Q: A phenylalanine in a helix near the N-terminus is the only aromatic residue at this site on BolA-like protein 3 from Heterotrichida. The binder is a nanobody, and both chains are numbered sequentially.

Target: MALRIFRLVRSFSIELRVIEKIKKNLDDNAKIDVVDLSGGCGAMLQIKVSSDKFKGLTVVQQHRLVNKCIEGEDLHGFRLETSSLS

Starting nanobody: QVQLVESGGGLVQAGASLRLSCAASGSISISDIIVMGWYRQAPGKQRELVAAIELNTGATNYADSVKGRFTISRDRAKNMVYLQMNSLKPEDTAVYYCNFLSVSPNRVIYSWGQGTQVTVSS

A model of the two together, with the target as the first chain:
């Protein structure tokens, strides 16, 4: 079942691409919040991810998983916040 | 951040009706594009779209398996959506998850509820 998000939002924003990669490569049940801290320039993103896949992992391990999911994106800079769902 | 509160699940007999509700709260702008809806996941199956609605336009999308039986509706002022499920079948048994997507020029929020069980017995 294809998501309808692409039909409703045609901008191909970096925020949406980050969300799609985290869904695909980490957890399609994750809660994800991506904010452009640079006022729309895309130079710095704040990426917050909550996932059950983080249970039992240190913060460094959690961040490594997210980094792996999005390493194919040419991101200028970003900050990560991760937590387990509970 | 956005919190989703689901309600309305339960155990019913085939042919019965249920109404699911989902309220979104938190940092939500009325000017954002907001899509809310429901997905479901039965044991051993992938999560699938059931119904979705864009809160400002009222545009809807339904899975073929529920057309004519399920109706999604919204309360724009409260950022709530409802799923009226009529003529329930055992095949509708699943955990139903509320889904939330908001898009603004500088922020995208994608969130899920914890799910509510719907069980339809014969």
């Amino acid at each position: 079942m294809a998501l309808r998000i692409f039909r409703l939002v045609r901008s191909f924003s970096i925020e949406l691409r980050v969300i799609e990669k985290i869904k695909k490569n980490l957890d399609d049940n994750a809660k994800i919040d991506v904010v452009d801290l640079s006022g729309g320039c895309g130079a710095m993103l704040q990426i917050k991810v909550s996932s059950d896949k983080f249970k039992g992992l240190t913060v460094v391990q959690q961040h490594r998983l997210v980094n792996k999911c999005i390493e194919g994106e040419d991101l200028h800079g970003f900050r990560l916040e991760t937590s387990s769902l509970s | 951040q956005v919190q989703l509160v689901e309600s309305g699940g339960g155990l019913v007999q085939a042919g019965a009706s249920l109404r699911l509700s989902c309220a979104a709260s938190g940092s939500i702008s009325i000017s954002d594009i907001i899509v809310m809806g429901w997905y479901r996941q039965a044991p051993g199956k992938q999560r699938e779209l059931v119904a979705a609605i864009e809160l400002n336009t009222g545009a809807t999308n339904y899975a073929d398996s529920v057309k004519g039986r399920f109706t999604i509706s919204r309360d724009r002022a409260k950022n709530m959506v409802y799923l009226q499920m009529n003529s329930l079948k055992p095949e509708d048994t699943a955990v139903y998850y509320c889904n939330f997507l908001s898009v603004s020029p500088n922020r995208v929020i994608y969130s899920w509820g914890q799910g509510t069980q719907v069980t339809v017995s014969s």

How do they meet?

A: Every structure and outcome here is computed rather than measured, with each swap's effect inferred from a predicted interface. The binder's CDR3 pairs like an extra strand with target Ile32, Val34 and Asp36. Binder Val35 rests on target Leu8, near that phenylalanine, Phe6.

Q: Binder Asn106 in CDR3 shares a backbone hydrogen bond with target Asp36. Should Asn106 to Met go into affinity maturation?

A: It is optional, as predicted binding seems unaffected. Methionine keeps the bond and lies against target Gly39 and Gly40, apparently for little gain. The starting sequence remains the working design.

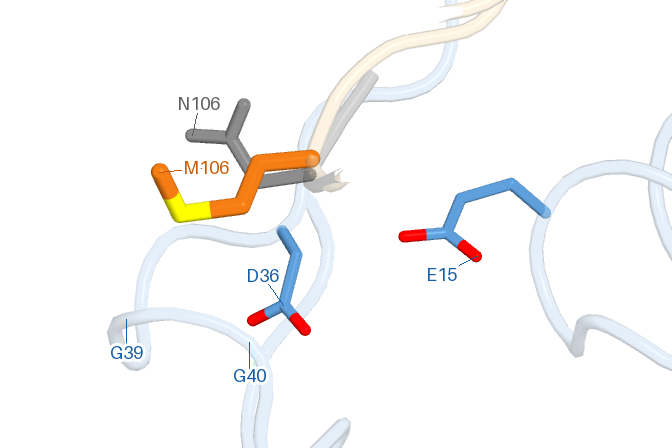
Asn106 to Met near target Asp36, Gly39 and Gly40, with the old side chain gray, the new one orange and target residues blue. The close-ups each come from a single predicted structure, whose polar contacts are dashed; the text goes by what most predictions agree on, which may be fewer bonds.

Q: In CDR3, Leu101 grazes target Ile5 and Val103 rests on target Val9. Do Leu101 to Val and Val103 to Asp leave binding unchanged?

A: No, predicted binding falls sharply, and no reliable pose emerges. A charge against valine may be costly, though the shorter side chain at 101 could also contribute.

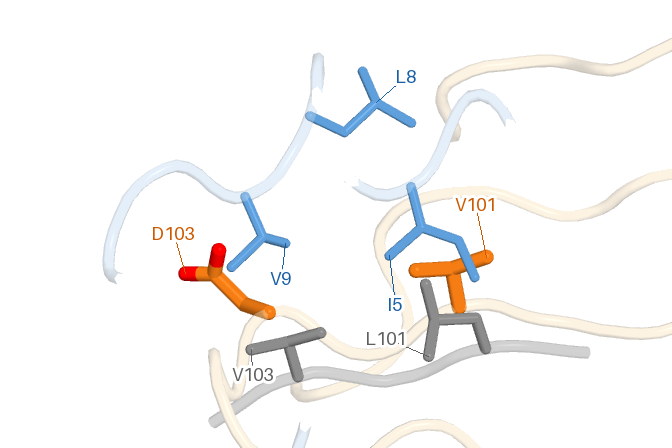
Leu101 to Val and Val103 to Asp, overlaid on the earlier pose beside target Ile5, Leu8 and Val9.

Q: CDR2's Asn61 brushes target Arg4, while CDR3's Arg107 forms a salt bridge with target Asp33 and leans on target Val35. How do Asn61 to Glu and Arg107 to Trp alter the interaction?

A: The modelled interaction is greatly diminished, with no trustworthy pose. Tryptophan cannot make the salt bridge, a plausible cause, but the swaps' effects are inseparable.

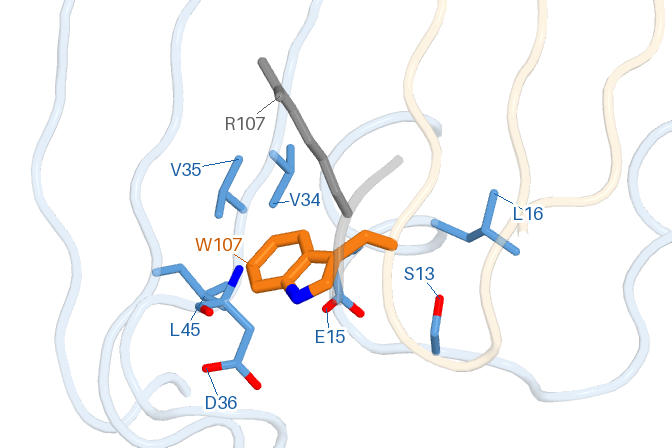
Arg107 to Trp, overlaid on the earlier pose near target Val34, Val35 and Asp36.

Q: Ser111 in CDR3 just reaches target Lys31. Does Ser111 to Arg undermine the working design?

A: Yes, predicted binding weakens. Arginine lies along target Lys31, bonds to the Ile32 backbone and forms a salt bridge with Asp33. However, the pose shifts, and binder Arg47 and Ile109 lose their packing on target Asn29 and Asp33, respectively. The new contacts probably cost more than they bring.

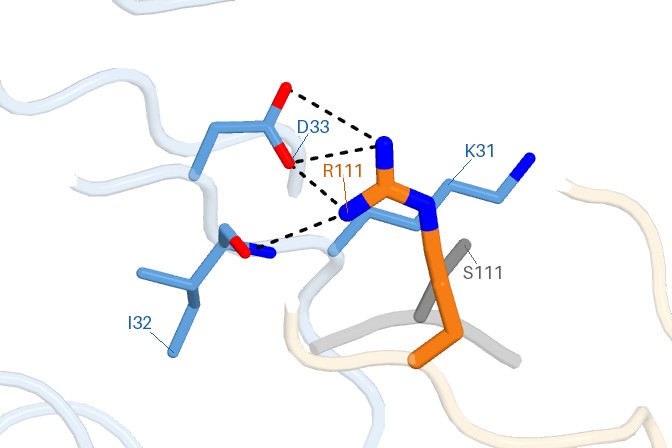
Ser111 to Arg beside target Lys31, Ile32 and Asp33.

Q: Binder Arg107 and Ile109 both contact target Asp33. Should Arg107 to Pro and Ile109 to Val go forward?

A: No, they seem to undermine predicted binding severely, leaving the pose unresolved. Proline removes the salt bridge and may distort the paired strand, although valine's share is unknown.

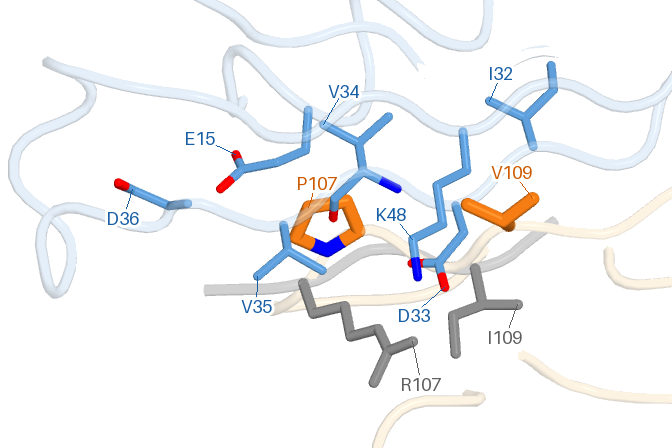
Arg107 to Pro and Ile109 to Val, overlaid on the earlier pose along target Ile32 to Asp36.

Q: CDR1's Ile33 has no steady target contact, and Asn61 only skims target Arg4. Is binding the same with Ile33 to Glu and Asn61 to Gln?

A: No, predicted binding rises greatly, and both enter the working design. Glu33 packs against target Val9 and hydrogen-bonds to the Arg10 and Ser11 backbone and the Ser11 side chain. Gln61 bonds to the target's Arg4 backbone and touches Leu8. Binder Trp112 gains a bond to target Ala30, while binder Leu49 leaves target Met1. A carboxylate suits a loop offering hydrogen-bond donors, but either swap may drive the gain.

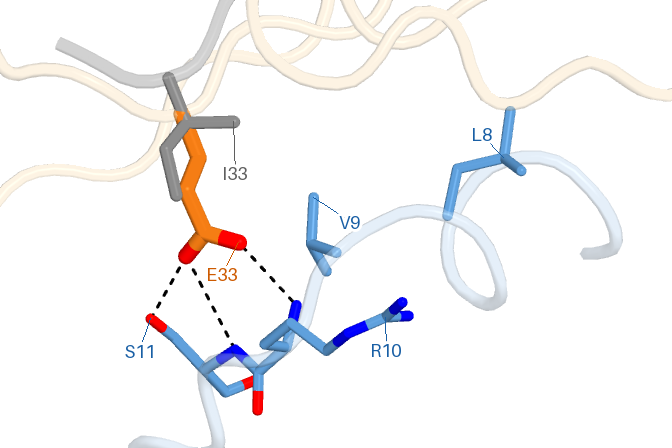
Ile33 to Glu beside target Val9, Arg10 and Ser11.

Q: Binder Val35 in CDR1 now sits against target Ile5 and Leu8. What does Val35 to Met do to the interaction?

A: It is predicted to diminish it greatly. Methionine touches target Leu3 and Ile5, the pose moves, and binder Glu33 loses its Val9 packing and its bonds to the target loop's backbone. The longer side chain probably doesn't fit here.

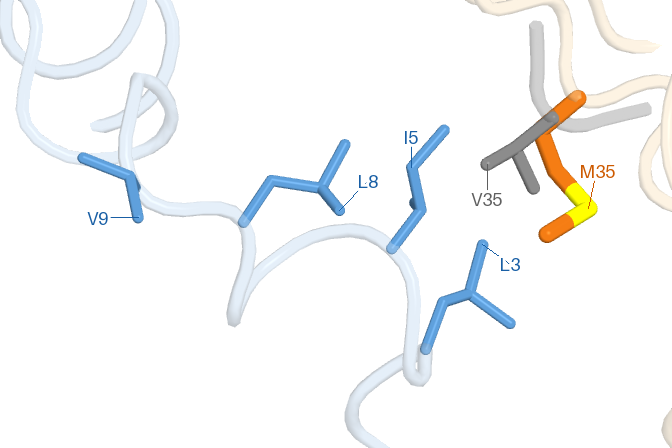
Val35 to Met among target Leu3, Ile5, Leu8 and Val9.

Q: Does Ser111 to Thr, at the fringe of target Lys31, undercut the working design?

A: No, it builds on it, improving predicted binding, and is kept. Threonine still only grazes Lys31, so the contacts don't explain this. Its preference for strand conformations might steady CDR3.

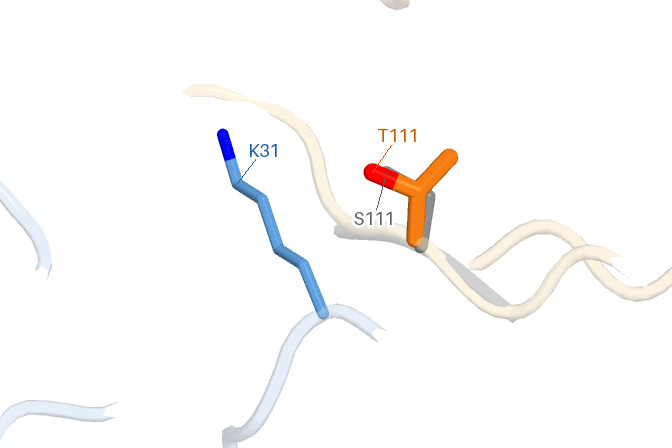
Ser111 to Thr beside target Lys31.

Q: Asn106 still pairs with the backbone of target Asp36. Is Asn106 to Arg worth carrying forward?

A: It is optional, with predicted binding about level, so asparagine stays. Arginine keeps the pairing and adds packing and a hydrogen bond at target Gly39. As with methionine, the backbone seems to be what counts.

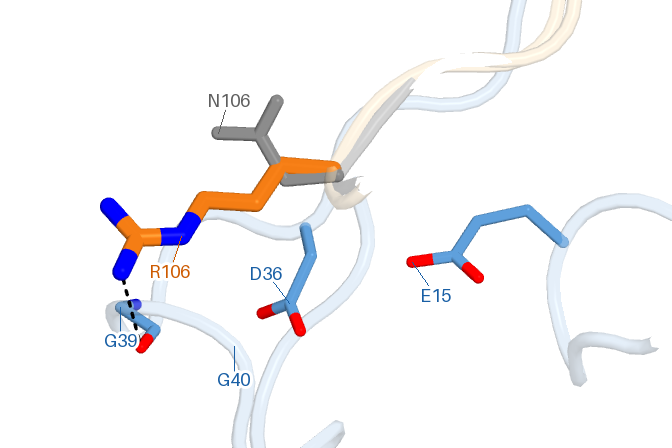
Asn106 to Arg near target Asp36, Gly39 and Gly40.

Q: CDR3's Val108 packs against target Glu15, Leu16 and Ile19, and pairs with the Val34 backbone. Does Val108 to Leu leave binding unchanged?

A: No, predicted binding drops steeply. Leucine has the same partners, so contacts alone give no explanation. Space between the target's helix and strand may be tight.

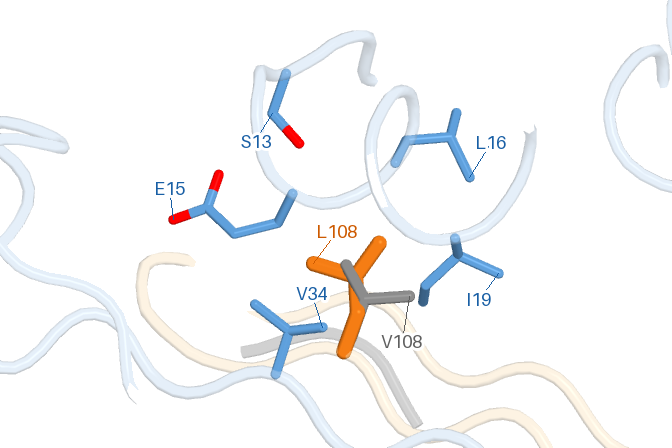
Val108 to Leu beside target Glu15, Leu16, Ile19 and Val34.

Q: Gln61 contacts target Arg4 and Leu8. CDR3's Tyr110 nestles among target Phe6, Ile19, Lys23 and Ile32, pairing with the Ile32 backbone. How do Gln61 to Asn and Tyr110 to Leu affect the interaction?

A: The computed interaction is much diminished, and no dependable pose remains. The starting design holds a pose with Asn61, so losing the broad aromatic ring is the likelier cause, though it isn't tested alone.

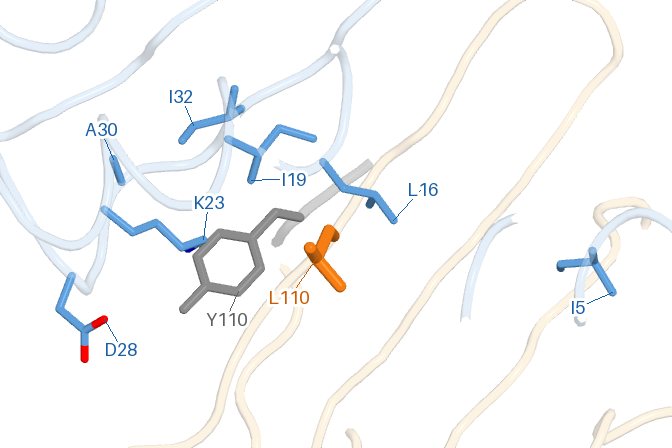
Tyr110 to Leu near target Ile19, Lys23 and Ile32.

Q: Val108 meets the target helix at Glu15, Leu16 and Ile19, while Ile109 lightly touches target Ile19, Ile32 and Asp33. Do Val108 to Phe and Ile109 to Leu undermine the working design?

A: Yes, predicted binding declines. Phe108 keeps the backbone pairing but loses target Ile19, Leu109 rests on target Asp33, and Gln61 gains a bond to the target's Ile5 backbone. Crowding at 108 is possible, but this pair suffers less than Leu108 alone, so size cannot be the whole story.

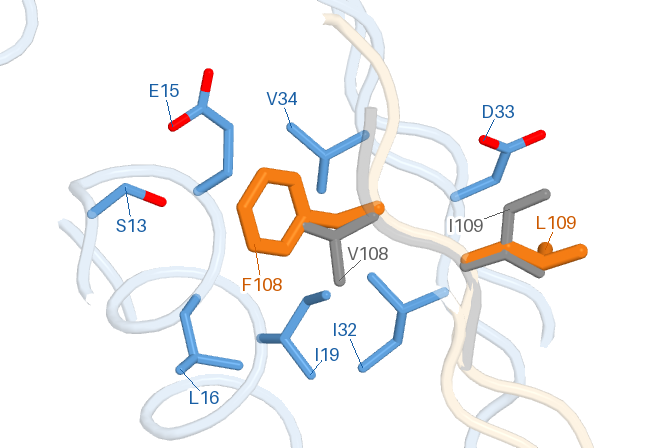
Val108 to Phe and Ile109 to Leu near target Glu15, Leu16 and Asp33.

Q: Ile109 and Thr111 only skim the target strand around Lys31 to Asp33. Should Ile109 to Tyr and Thr111 to Ser advance?

A: No, they seem to damage predicted binding heavily. Both pack on target Lys31, and the tyrosine also on Asp33. Binder Gln61 reaches target Ile5, and binder Val103 and Ser104 reach target Arg10, but Glu33 loses its Val9 packing and its bonds to the loop's backbone. That loss may matter, as may surrendering the favorable threonine.

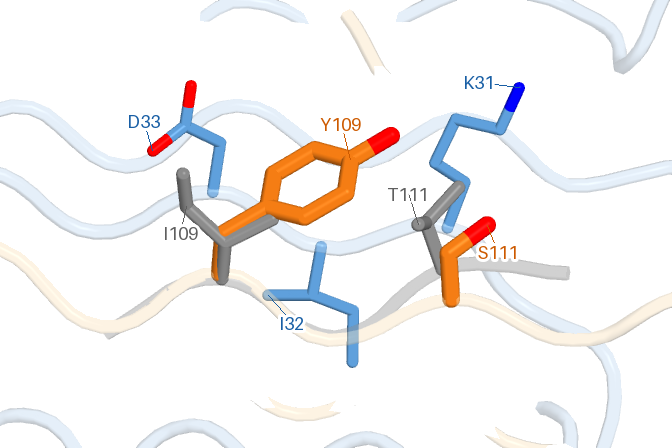
Ile109 to Tyr and Thr111 to Ser along target Lys31, Ile32 and Asp33.

Q: CDR2's Glu54 lies against target Leu8, and Val108 against target Glu15, Leu16 and Ile19. Do Glu54 to Asn and Val108 to Ala leave binding unchanged?

A: No, predicted binding goes up, and both join the working design. Asn54 bonds to the target's Leu8 backbone. Ala108 keeps its strand pairing but packs only on Glu15. Binder Val35 gains target Val9, and framework Tyr39 packs on and bonds to target Ile5. Less bulk at 108 may let the binder settle closer, or the neutral amide may suit Leu8 better.

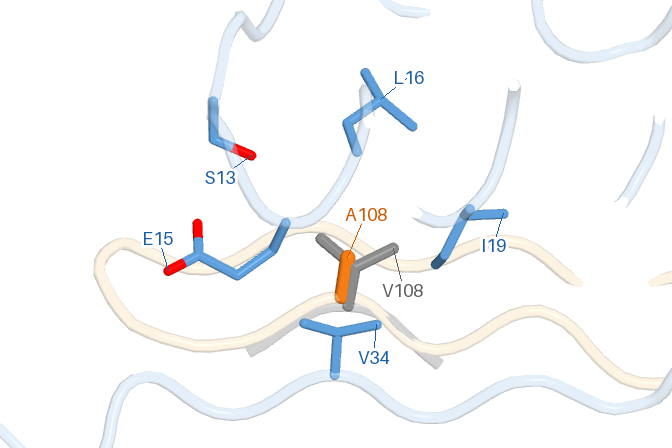
Val108 to Ala beside target Glu15, Leu16, Ile19 and Val34.

Q: Pro105 in CDR3 makes glancing contact with target Glu15. How does Pro105 to Glu alter the interaction?

A: It leaves the predicted interaction essentially unaltered, and proline stays. Glutamate is equally peripheral, which probably explains why its charge matters little.

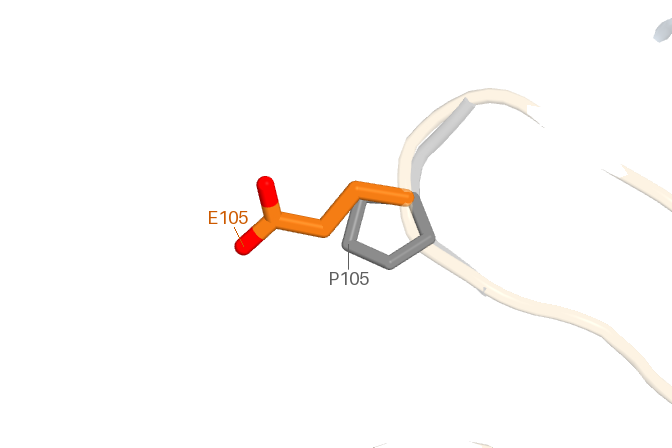
Pro105 to Glu, with no target residue close enough to be drawn.

Q: Binder Glu33 grips target Val9, Arg10 and Ser11, and Ala108 touches target Glu15. Do Glu33 to Ile and Ala108 to Val undermine the working design?

A: Yes, predicted binding is far weaker. Ile33 touches Val9 but cannot make glutamate's hydrogen bonds. Val108 regains target Leu16 and Ile19, while binder Leu101 loses Leu16. Binder Tyr39 loses its bond to target Ile5, and Val103 moves from target Ser11 to Val9. Lost polar anchoring and restored bulk may both contribute.

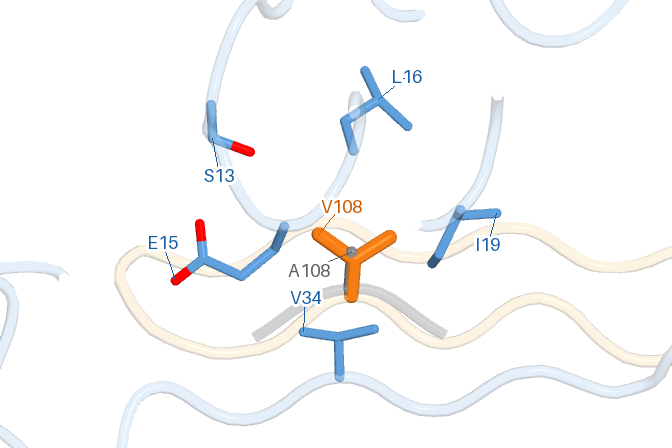
Ala108 to Val beside target Glu15, Leu16 and Ile19.

Q: CDR2's Ile53 brushes target Leu8, and Arg107 contacts target Asp33 and Val35. Do Ile53 to Tyr and Arg107 to Pro belong in the next round?

A: No, predicted binding suffers badly, and no credible pose forms. Every candidate replacing Arg107 ends this way, suggesting that it matters, though each carries a second swap.

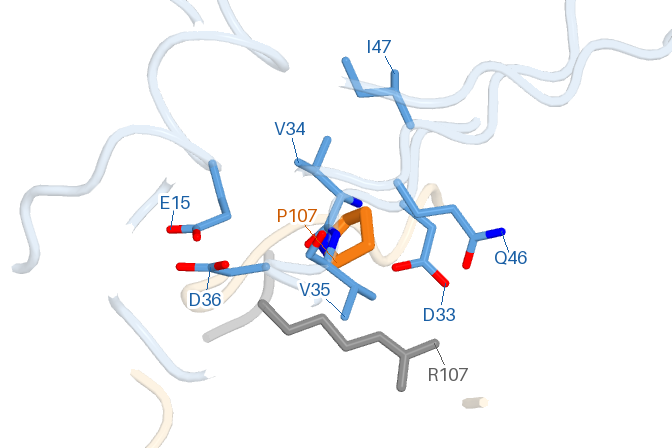
Arg107 to Pro, overlaid on the earlier pose near target Asp33, Val34 and Val35.

Q: Val103 now rests on target Ser11 and Leu16. Does Val103 to Ile leave binding unchanged?

A: Yes, the prediction is about the same, so valine stays. Isoleucine trades Leu16 for target Val9, while binder Leu101 loses Val9 and Tyr39 loses its bond to target Ile5. The similar side chain seems merely to redistribute the packing.

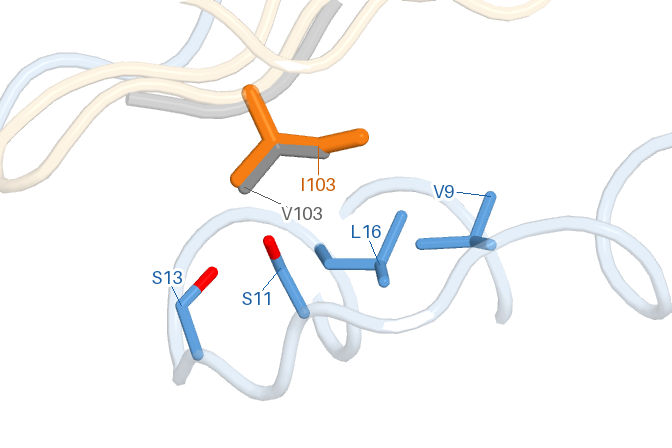
Val103 to Ile among target Val9, Ser11 and Leu16.

Q: Which design is best overall?

A: The one carrying Glu33, Asn54, Gln61, Ala108 and Thr111. Its interface is confidently modelled, and its predicted binding far exceeds the start's.

Final nanobody: QVQLVESGGGLVQAGASLRLSCAASGSISISDEIVMGWYRQAPGKQRELVAAINLNTGATQYADSVKGRFTISRDRAKNMVYLQMNSLKPEDTAVYYCNFLSVSPNRAIYTWGQGTQVTVSS

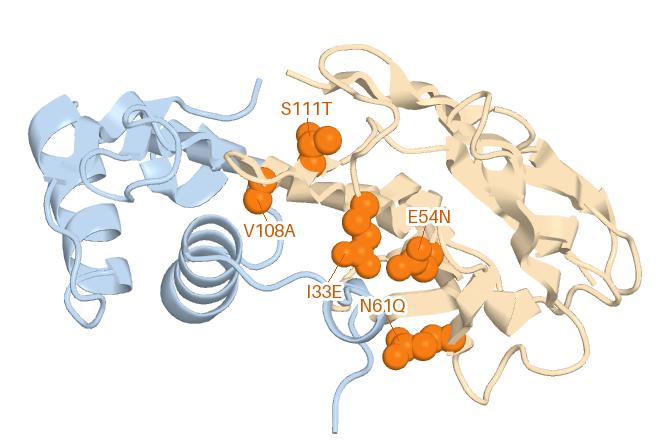
The final complex, with the target pale blue, the binder pale orange and side chains changed from the start as orange spheres.

Q: What does this target want from a binder?

A: The predictions favor a CDR3 whose backbone at 106, 108 and 110 pairs with target Asp36, Val34 and Ile32. Along it, they favor arginine at 107 for target Asp33, a small residue at 108, tyrosine at 110 against target Phe6 and Ile19, and threonine at 111. Positions 105 and 106 tolerate the swaps tried.

Around target Ile5 to Leu16, they favor hydrophobic packing from binder Val35, Leu101 and valine or isoleucine at 103. Glutamate at 33 bonds to the target's Arg10 and Ser11 loop, with amides at 54 and 61 beside Leu8, though these choices, like those at 101, 107 and 110 and the alanine at 108, are never tested singly.

The predictions disfavor methionine at 35, leucine at 108 and arginine at 111, and less certainly aspartate at 103 or proline at 107. Above all, they argue against adding contacts at the expense of the existing fit.